Nanobody variants against a DUF2577 domain-containing protein

The surface that this nanobody covered, on a DUF2577 domain-containing protein from Bacilli, was made mostly of strands, with a few loop residues among them. Part of it was rich in aspartate and glutamate, and part offered valine, leucine, isoleucine and tyrosine side chains. All the structures and binding outcomes here came from computation, and none was measured.

The target sequence: MDQYLTIEKFNKLLTKWNGKKVRVVKQEIDDCDELIIDLRAVTYESNPHRLDEYTPLHSLQLNGTGQVENSAQNMEQLPSSVYEIPLEDSSLYQFDGSRFSLTTDRGIYTIEVIE

The starting nanobody, 119 residues long: EVQLVESGGGLVQPGGSLRLSCAASGFRSSSNSMSWVRQAPGKGLEWVATIGHISGRTDYVDSVKGRFTISRDNAKKSLYLQMNSLRAEDTAVYYCAKIFSFTNEIAYRGQGTLVTVSS

In silico complex, binder last:
Amino acid sequence: MDQYLTIEKFNKLLTKWNGKKVRVVKQEIDDCDELIIDLRAVTYESNPHRLDEYTPLHSLQLNGTGQVENSAQNMEQLPSSVYEIPLEDSSLYQFDGSRFSLTTDRGIYTIEVIE
Amino acid sequence: EVQLVESGGGLVQPGGSLRLSCAASGFRSSSNSMSWVRQAPGKGLEWVATIGHISGRTDYVDSVKGRFTISRDNAKKSLYLQMNSLRAEDTAVYYCAKIFSFTNEIAYRGQGTLVTVSS
């Protein structure tokens, strides 16, 4: 339960949720944002053109249709089809059987299936 | 239901001041950074300022630094923009907004309040 995963294992487990609706919450000190994604694919990206020689830029990409609640009953579709989570070398990855967690310097992301 | 309602716009002379208000309600999350964005006639949306919920940190577009002050009252769920030393180029519809941090897209905004700066 409190064991951390490699990004490779995390991504492998998360891709089993392709085709499902997921709830994604990003919790920061000043913000707590939530969206629903009809998840089509999960991809991992490295940016080899980074000018910072010490740490390569990496991201986890949630590909799918995103929606936010605009009222108690109404969902509005967001224009983006890719939702990017920037990753650092210090990022931590967990899965407890029902919830993925990514702890980053920018905040904590949680991902749960809701279908 | 998320509702954002702006008020306080009007006609003002250059060099004048206005204070905009935004009443916010219905957010599901316990913590929300809030922003002001504006749209000048015939132009796209421009981000103006953002204030953090807990930290109270502020940030401004360069063109308004030193003239505009964003503030909030979390108990009243209200957001404010104090606009001083107004210029003709500040003429715009001003919107209170929640910007979605994943994509920097506007998740919610109100109907806006018009500010006209004219001599």
């Amino acid at each position: 339960m409190d064991q951390y995963l490699t990004i490779e294992k995390f991504n492998k487990l998360l891709t089993k949720w392709n085709g499902k609706k997921v709830r994604v919450v990003k919790q920061e000190i000043d913000d707590c944002d939530e969206l629903i994604i009809d998840l089509r694919a999960v991809t991992y990206e490295s940016n080899p053109h980074r000018l910072d020689e010490y740490t390569p830029l990496h991201s986890l990409q949630l590909n799918g249709t995103g929606q936010v609640e605009n009222s108690a009953q109404n969902m509005e579709q967001l224009p983006s089809s890719v939702y990017e989570i920037p990753l650092e070398d210090s990022s931590l990855y967990q899965f407890d059987g029902s919830r993925f967690s990514l702890t980053t310097d920018r905040g904590i992301y949680t991902i749960e299936v809701i279908e | 239901e998320v509702q954002l309602v702006e008020s306080g716009g009007g006609l003002v002379q250059p060099g004048g001041s206005l204070r905009l208000s935004c009443a916010a309600s219905g957010f599901r999350s316990s913590s929300n950074s809030m922003s002001w964005v504006r749209q000048a006639p015939g132009k796209g949306l421009e981000w103006v300022a953002t204030i953090g919920h807990i930290s109270g940190r502020t940030d401004y577009v360069d063109s308004v630094k030193g003239r505009f002050t964003i503030s909030r009252d979390n108990a009243k769920k209200s957001l404010y923009l104090q606009m001083n030393s107004l210029r003709a180029e500040d003429t715009a519809v001003y919107y209170c907004a929640k910007i979605f941090s994943f994509t920097n897209e506007i998740a919610y905004r109100g109907q806006g309040t018009l500010v006209t700066v004219s001599s």

Numbering ran sequentially along each chain, with no antibody scheme, and CDR1, CDR2 and CDR3 denote the nanobody's binding loops. Mutations were always in the binder, and I'll flag target residues as such. Each variant was built on the best design so far, the incumbent, and compared with it.

The first variant carried S31→N and N32→H, both in CDR1. The starting design could not be placed reliably on the target, so I can't say what the old residues touched. In this binder, the pair greatly boosted predicted binding, and the variant became the incumbent. N31 hydrogen-bonded to the backbone of target E28 and D31, lay against target D30 and D31, and paired backbone to backbone with target C32. H32 rested on that cysteine and bonded to its backbone. Asparagine's amide suits exposed peptide groups and may have helped anchor the loop, although neither mutation was tested alone.

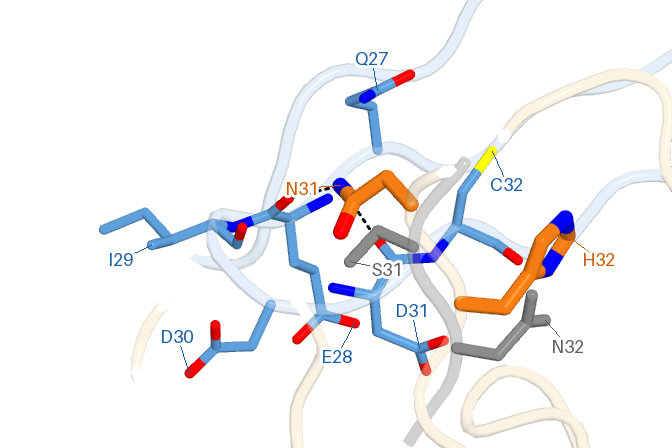
S31→N and N32→H beside target Q27 through C32, with old side chains gray, new ones orange and target residues blue. Throughout, dashed lines are the polar contacts of just the one model drawn; only those that persist from model to model count as bonds in the text.

Next came H32→N with G52→H in CDR2. H32 had its hold on target C32, while G52 only grazed target D30. What these mutations did, basically, was cut predicted binding sharply, and the incumbent stayed. No dependable pose emerged. A histidine ring may not have fitted where glycine lay so close to the target, but its effect could not be separated from the change at position 32.

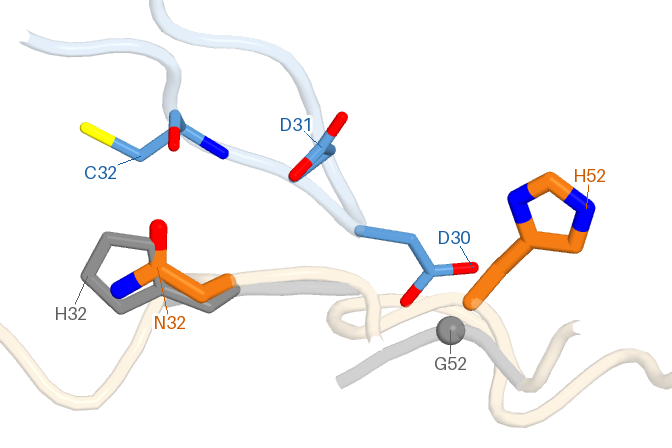
H32→N and G52→H laid onto the earlier design's pose, near target D30, D31 and C32.

In CDR3, F102→R replaced a ring that nestled among target V24, K26, L35, Y83, I85 and Y109, with a backbone hydrogen bond to target D33. With this mutation, modelled binding weakened greatly, and the binder lost its defined placement. The likely reason was that a charged, flexible arginine made a poor substitute for phenylalanine in largely nonpolar surroundings that also included a lysine.

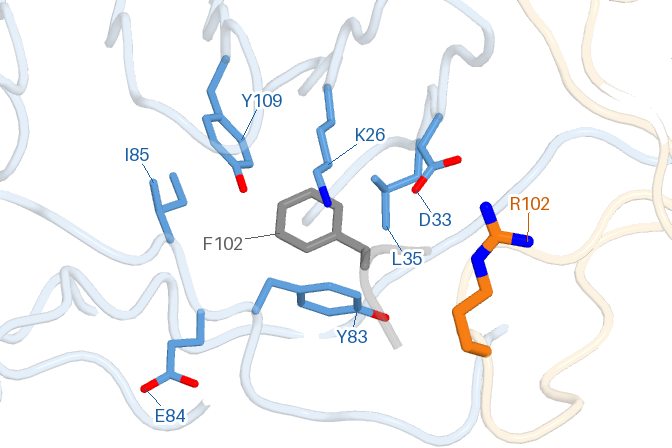
F102→R laid onto the earlier design's pose, among target K26, L35, Y83, I85 and Y109.

K98→H, also in CDR3, changed a lysine that formed salt bridges with target D31 and D33 and bonded to the backbone of target C32. What happened to predicted binding was that it went far down, leaving no trustworthy structure. Histidine is shorter and mostly uncharged at neutral pH, so it probably lacked both the reach and the charge for those aspartates.

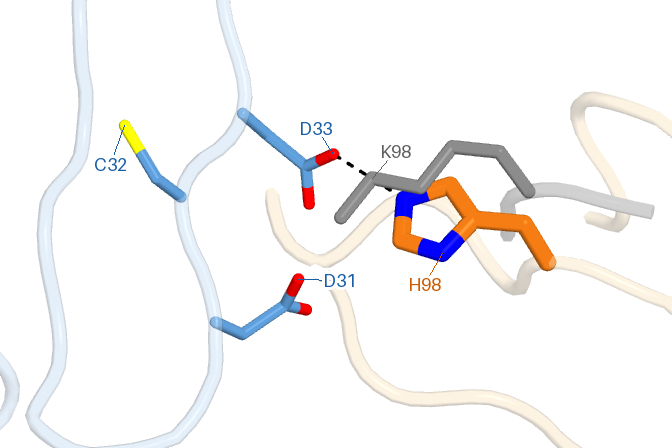
K98→H with target D31, C32 and D33.

Another CDR3 variant combined E105→M and Y108→W. E105 had leaned on target P79 and hydrogen-bonded to target S80, and Y108 had touched target V68. The binder carrying both fell far short of the incumbent in predicted binding. Its position was too uncertain to read contacts from. Methionine could not have reproduced glutamate's hydrogen bonds, and tryptophan added bulk; either might have been responsible.

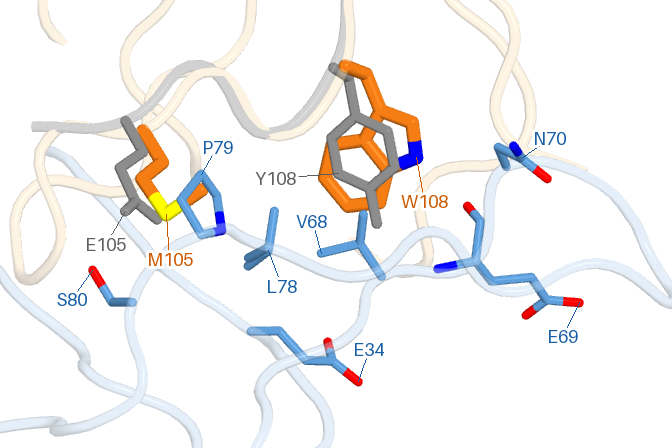
E105→M and Y108→W laid onto the earlier design's pose, near target V68, E69, L78, P79 and S80.

F100→Y added a hydroxyl to a CDR3 ring that sat against target D33, L35, V68 and L78. The computed result was much weaker binding, with no credible pose. So large a response to so small an addition suggested a snug site, where the hydroxyl found either no room or no hydrogen-bonding partner.

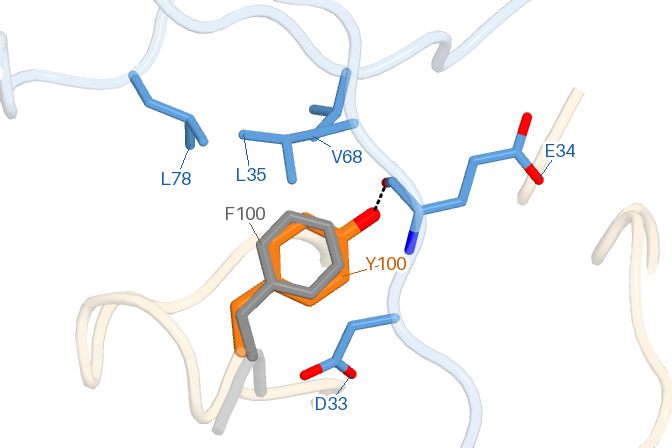
F100→Y among target D33, E34, L35, V68 and L78.

The same phenylalanine changed in F100→V, this time alongside Y108→E. Both old rings had contacted target V68. In this binder, the mutations severely reduced expected binding, and no clear arrangement of the complex remained. Valine may have left the phenylalanine's space underfilled, and glutamate may have been unwelcome near an already acidic surface, but the variant could not distinguish the two.

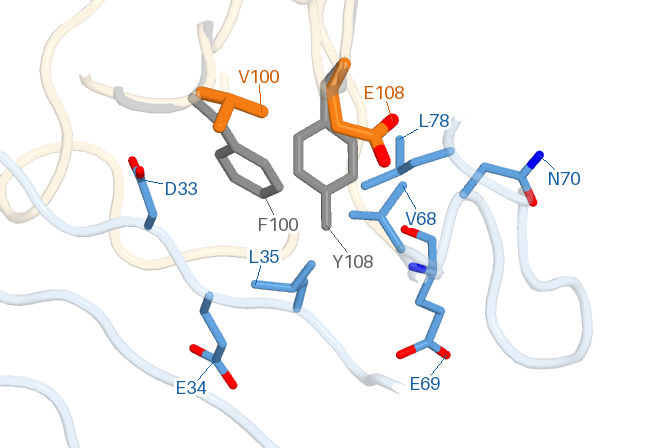
F100→V and Y108→E laid onto the earlier design's pose, near target D33, L35, V68, E69 and L78.

N31→W was then paired with G56→H in CDR2. N31 had been bonding to the target backbone at E28, D31 and C32, whereas G56 had no consistent partner. What the pair did was lower predicted binding drastically, with no reliable placement. Losing the amide's hydrogen bonds was a plausible cause, though replacing a glycine could also have strained CDR2.

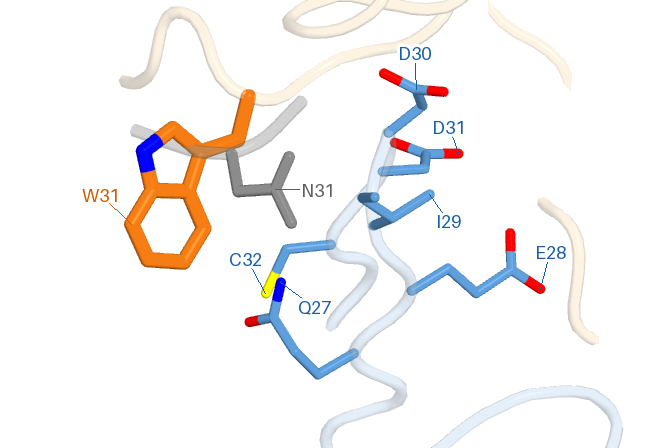
N31→W beside target Q27 through C32.

H32→K and S55→R put positive charges into CDR1 and CDR2. H32 had contacted target C32, and S55 had hydrogen-bonded to target D30 through both side chain and backbone. With these mutations, predicted binding weakened, and the incumbent was kept. K32 preserved the histidine's contacts. R55 lay along target I29 and D30 and kept the backbone bond, but lost the side-chain one. Binder G56 and Y108 gained contacts, while S33 and H53 each lost a contact with target D30. A disturbed fit around that aspartate may have outweighed any attraction from the added charge.

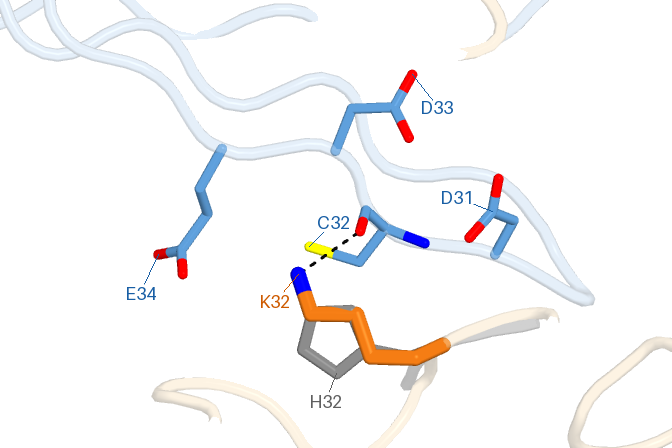
H32→K with target D31, C32, D33 and E34.

A107→L enlarged a CDR3 alanine that only brushed target V68 and L78. What happened to modelled binding was that it went up, and this variant became the incumbent, retaining N31 and H32. L107 now pressed against target V68, suggesting that the longer nonpolar side chain closed a gap. Other contacts moved too: binder G26 gained a backbone bond with target S71 and binder R28 met target E69, while binder E1 let go of target S71 and A72.

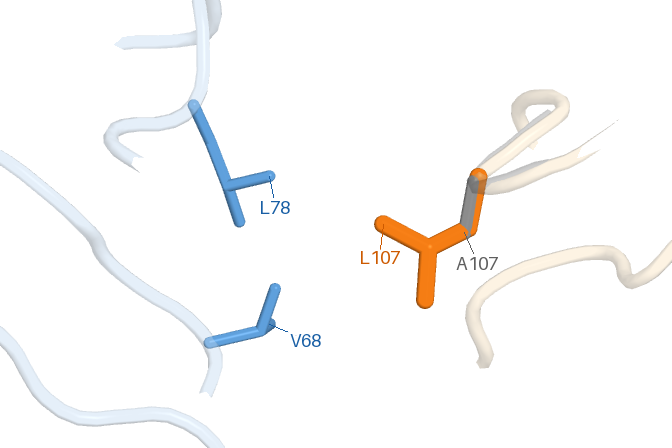
A107→L near target V68 and L78, with the old binder laid onto the new pose.

On that background came S101→T and F102→W. S101 had hydrogen-bonded to target K26, D31 and D33, and F102 had occupied the patch around target L35, Y83 and I85, with a backbone bond to target E84. The binder carrying them was predicted to underperform the incumbent by a wide margin, and it had no settled pose. Each mutation kept the general chemistry but added volume, so I'd infer that at least one position had little space to spare.

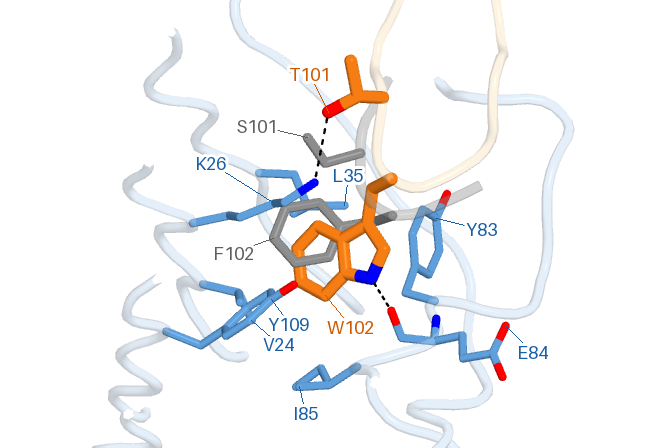
S101→T and F102→W with target V24, K26, L35, Y83, E84, I85 and Y109.

The next variant joined H32→N to I54→Y in CDR2. In this incumbent, H32 made only glancing contact with target D30 through D33, and I54 rested on target I29 with a backbone bond to target D30. The computation gave tighter binding, and both mutations were carried forward. N32 remained at the fringe of the interface, and Y54 had the same partners as the isoleucine, so the contacts did not explain the gain. Since N32 was acceptable here, G52→H became the likelier culprit in the earlier pairing, though the backgrounds differed.

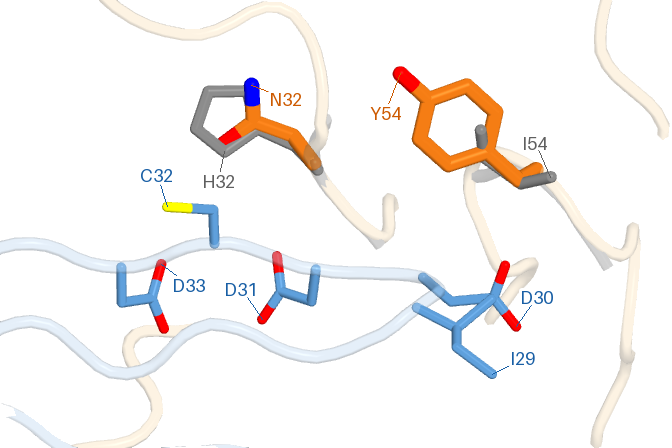
H32→N and I54→Y beside target I29 through D33.

G52→D altered, on its own, the glycine that skimmed target D30. In this binder, the mutation greatly reduced predicted binding, and the complex could no longer be modelled with confidence. Repulsion from the target's acidic residues may have contributed. Because the histidine variant had also fared poorly, however, lack of room for a sizeable side chain was the explanation that covered both.

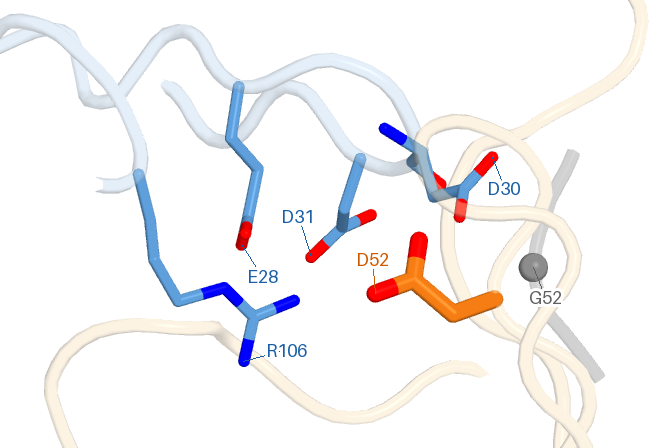
G52→D laid onto the earlier design's pose, near the target's E28, D30, D31 and R106.

Back in CDR3, I99→L came with F100→W. I99 had scarcely reached target D33, while F100 contacted target D33, E34, L35, V68, L78 and Y83. What these two did was reduce computed binding steeply. The pose shifted: W100 reached target V24, K26 and E84 but no longer touched target V68 or L78, L99 stayed marginal, and binder G26 lost its bonds to target S71. The larger ring may have been unable to sit where phenylalanine had, although I99→L could have played a part.

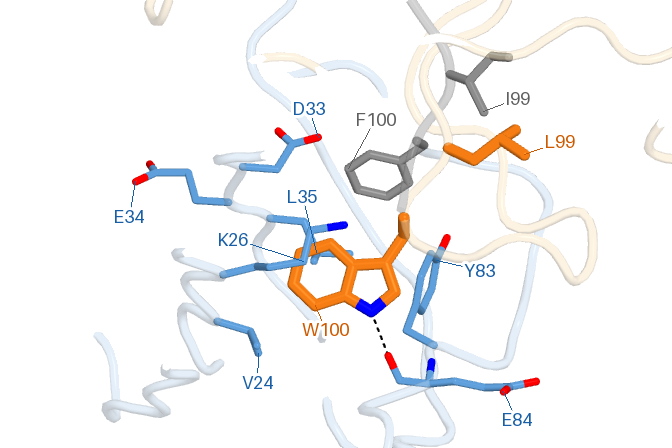
I99→L and F100→W with target V24, K26, D33, L35, Y83 and E84.

S33→N in CDR1 was combined with L107→V. S33 had hydrogen-bonded with target D30 and D31, and L107 had lain against target V68. With this pair, expected binding weakened greatly. N33 kept the bonds made by its backbone but lacked the serine's side-chain bond to the backbone of target D30. V107 still touched target V68, along with target L78, yet binder G26 lost its bonds to target S71. The missing hydrogen bonds offered a possible reason, without singling out either mutation.

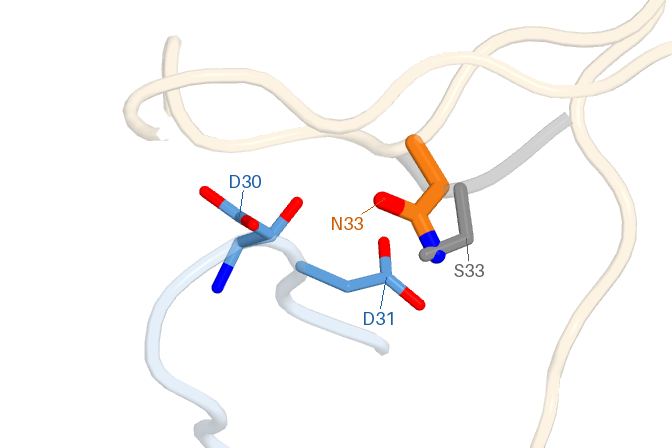
S33→N with target D30 and D31.

N31→L and N32→Y changed neighbouring asparagines. N31 had bonded to the backbone of target E28, I29, D31 and C32, while N32 touched the target only lightly. What happened to predicted binding was that it went down. L31 retained only the backbone pairing with target C32, Y32 remained peripheral, and binder G26 and S101 each lost a bond. As with tryptophan at position 31, the absent amide seemed the likeliest cause, though again a second mutation was present.

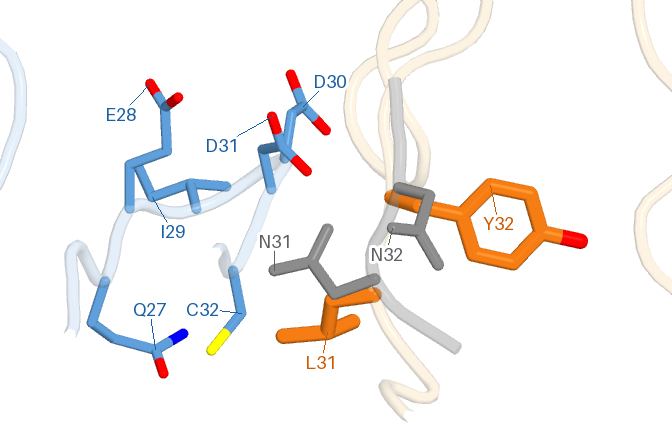
N31→L and N32→Y beside target Q27 through C32.

G26→S added a small side chain to a CDR1 glycine whose backbone hydrogen-bonded with target S71. The binder carrying it trailed the incumbent by a long way in predicted binding. S26 made no lasting contact, and nearby binder R28 lost its salt bridges to target E34 and E69, despite gaining a bond to the latter's backbone. Glycine permits backbone angles that other residues resist, and it may have allowed the loop shape that supported both sets of contacts.

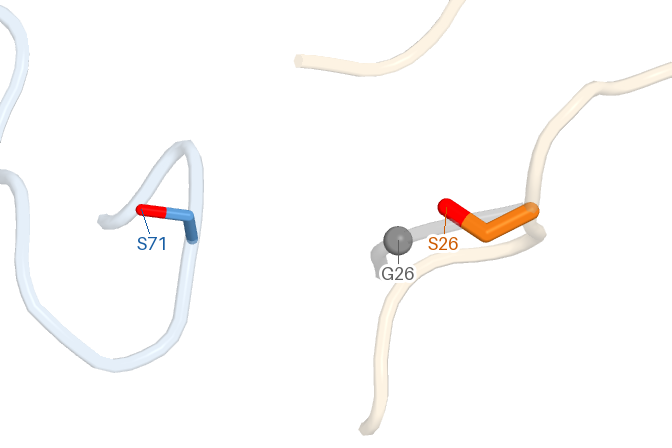
G26→S with target S71.

The best design overall was therefore the one that emerged from H32→N and I54→Y. It differed from the start by S31→N, I54→Y and A107→L, position 32 having returned to asparagine. Its predicted binding was far better than the start's, and its interface was modelled with confidence.

Its sequence: EVQLVESGGGLVQPGGSLRLSCAASGFRSSNNSMSWVRQAPGKGLEWVATIGHYSGRTDYVDSVKGRFTISRDNAKKSLYLQMNSLRAEDTAVYYCAKIFSFTNEILYRGQGTLVTVSS

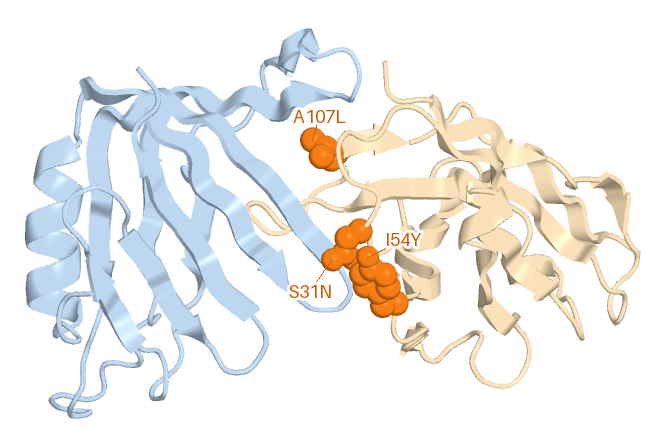
The whole final complex, with the target pale blue, the binder pale orange and the side chains that differ from the start as orange spheres.

So what did this target want from a binder? Along its acidic stretch from E28 to D33, the predictions favored well-placed polar groups: asparagine at binder position 31 to bond with the target backbone, serines at 33, 55 and 101, and lysine at 98 to pair with target D31 and D33. Of these, only the lysine was tested alone. Binder H53 and Y54 added backbone bonds to target D30, and Y54 covered target I29.

On the nonpolar patch, they favored phenylalanines at binder positions 100 and 102, with leucine at 107 against target V68. They also favored glycine at binder position 52, where space appeared tight, and at 26, where it seemed to support the salt bridges of binder R28. The things to avoid, by these predictions, were side chains at those glycines, arginine at 102, a larger or smaller residue at 100, nonpolar replacements at 31, and the assumption that an acidic surface would reward any added positive charge.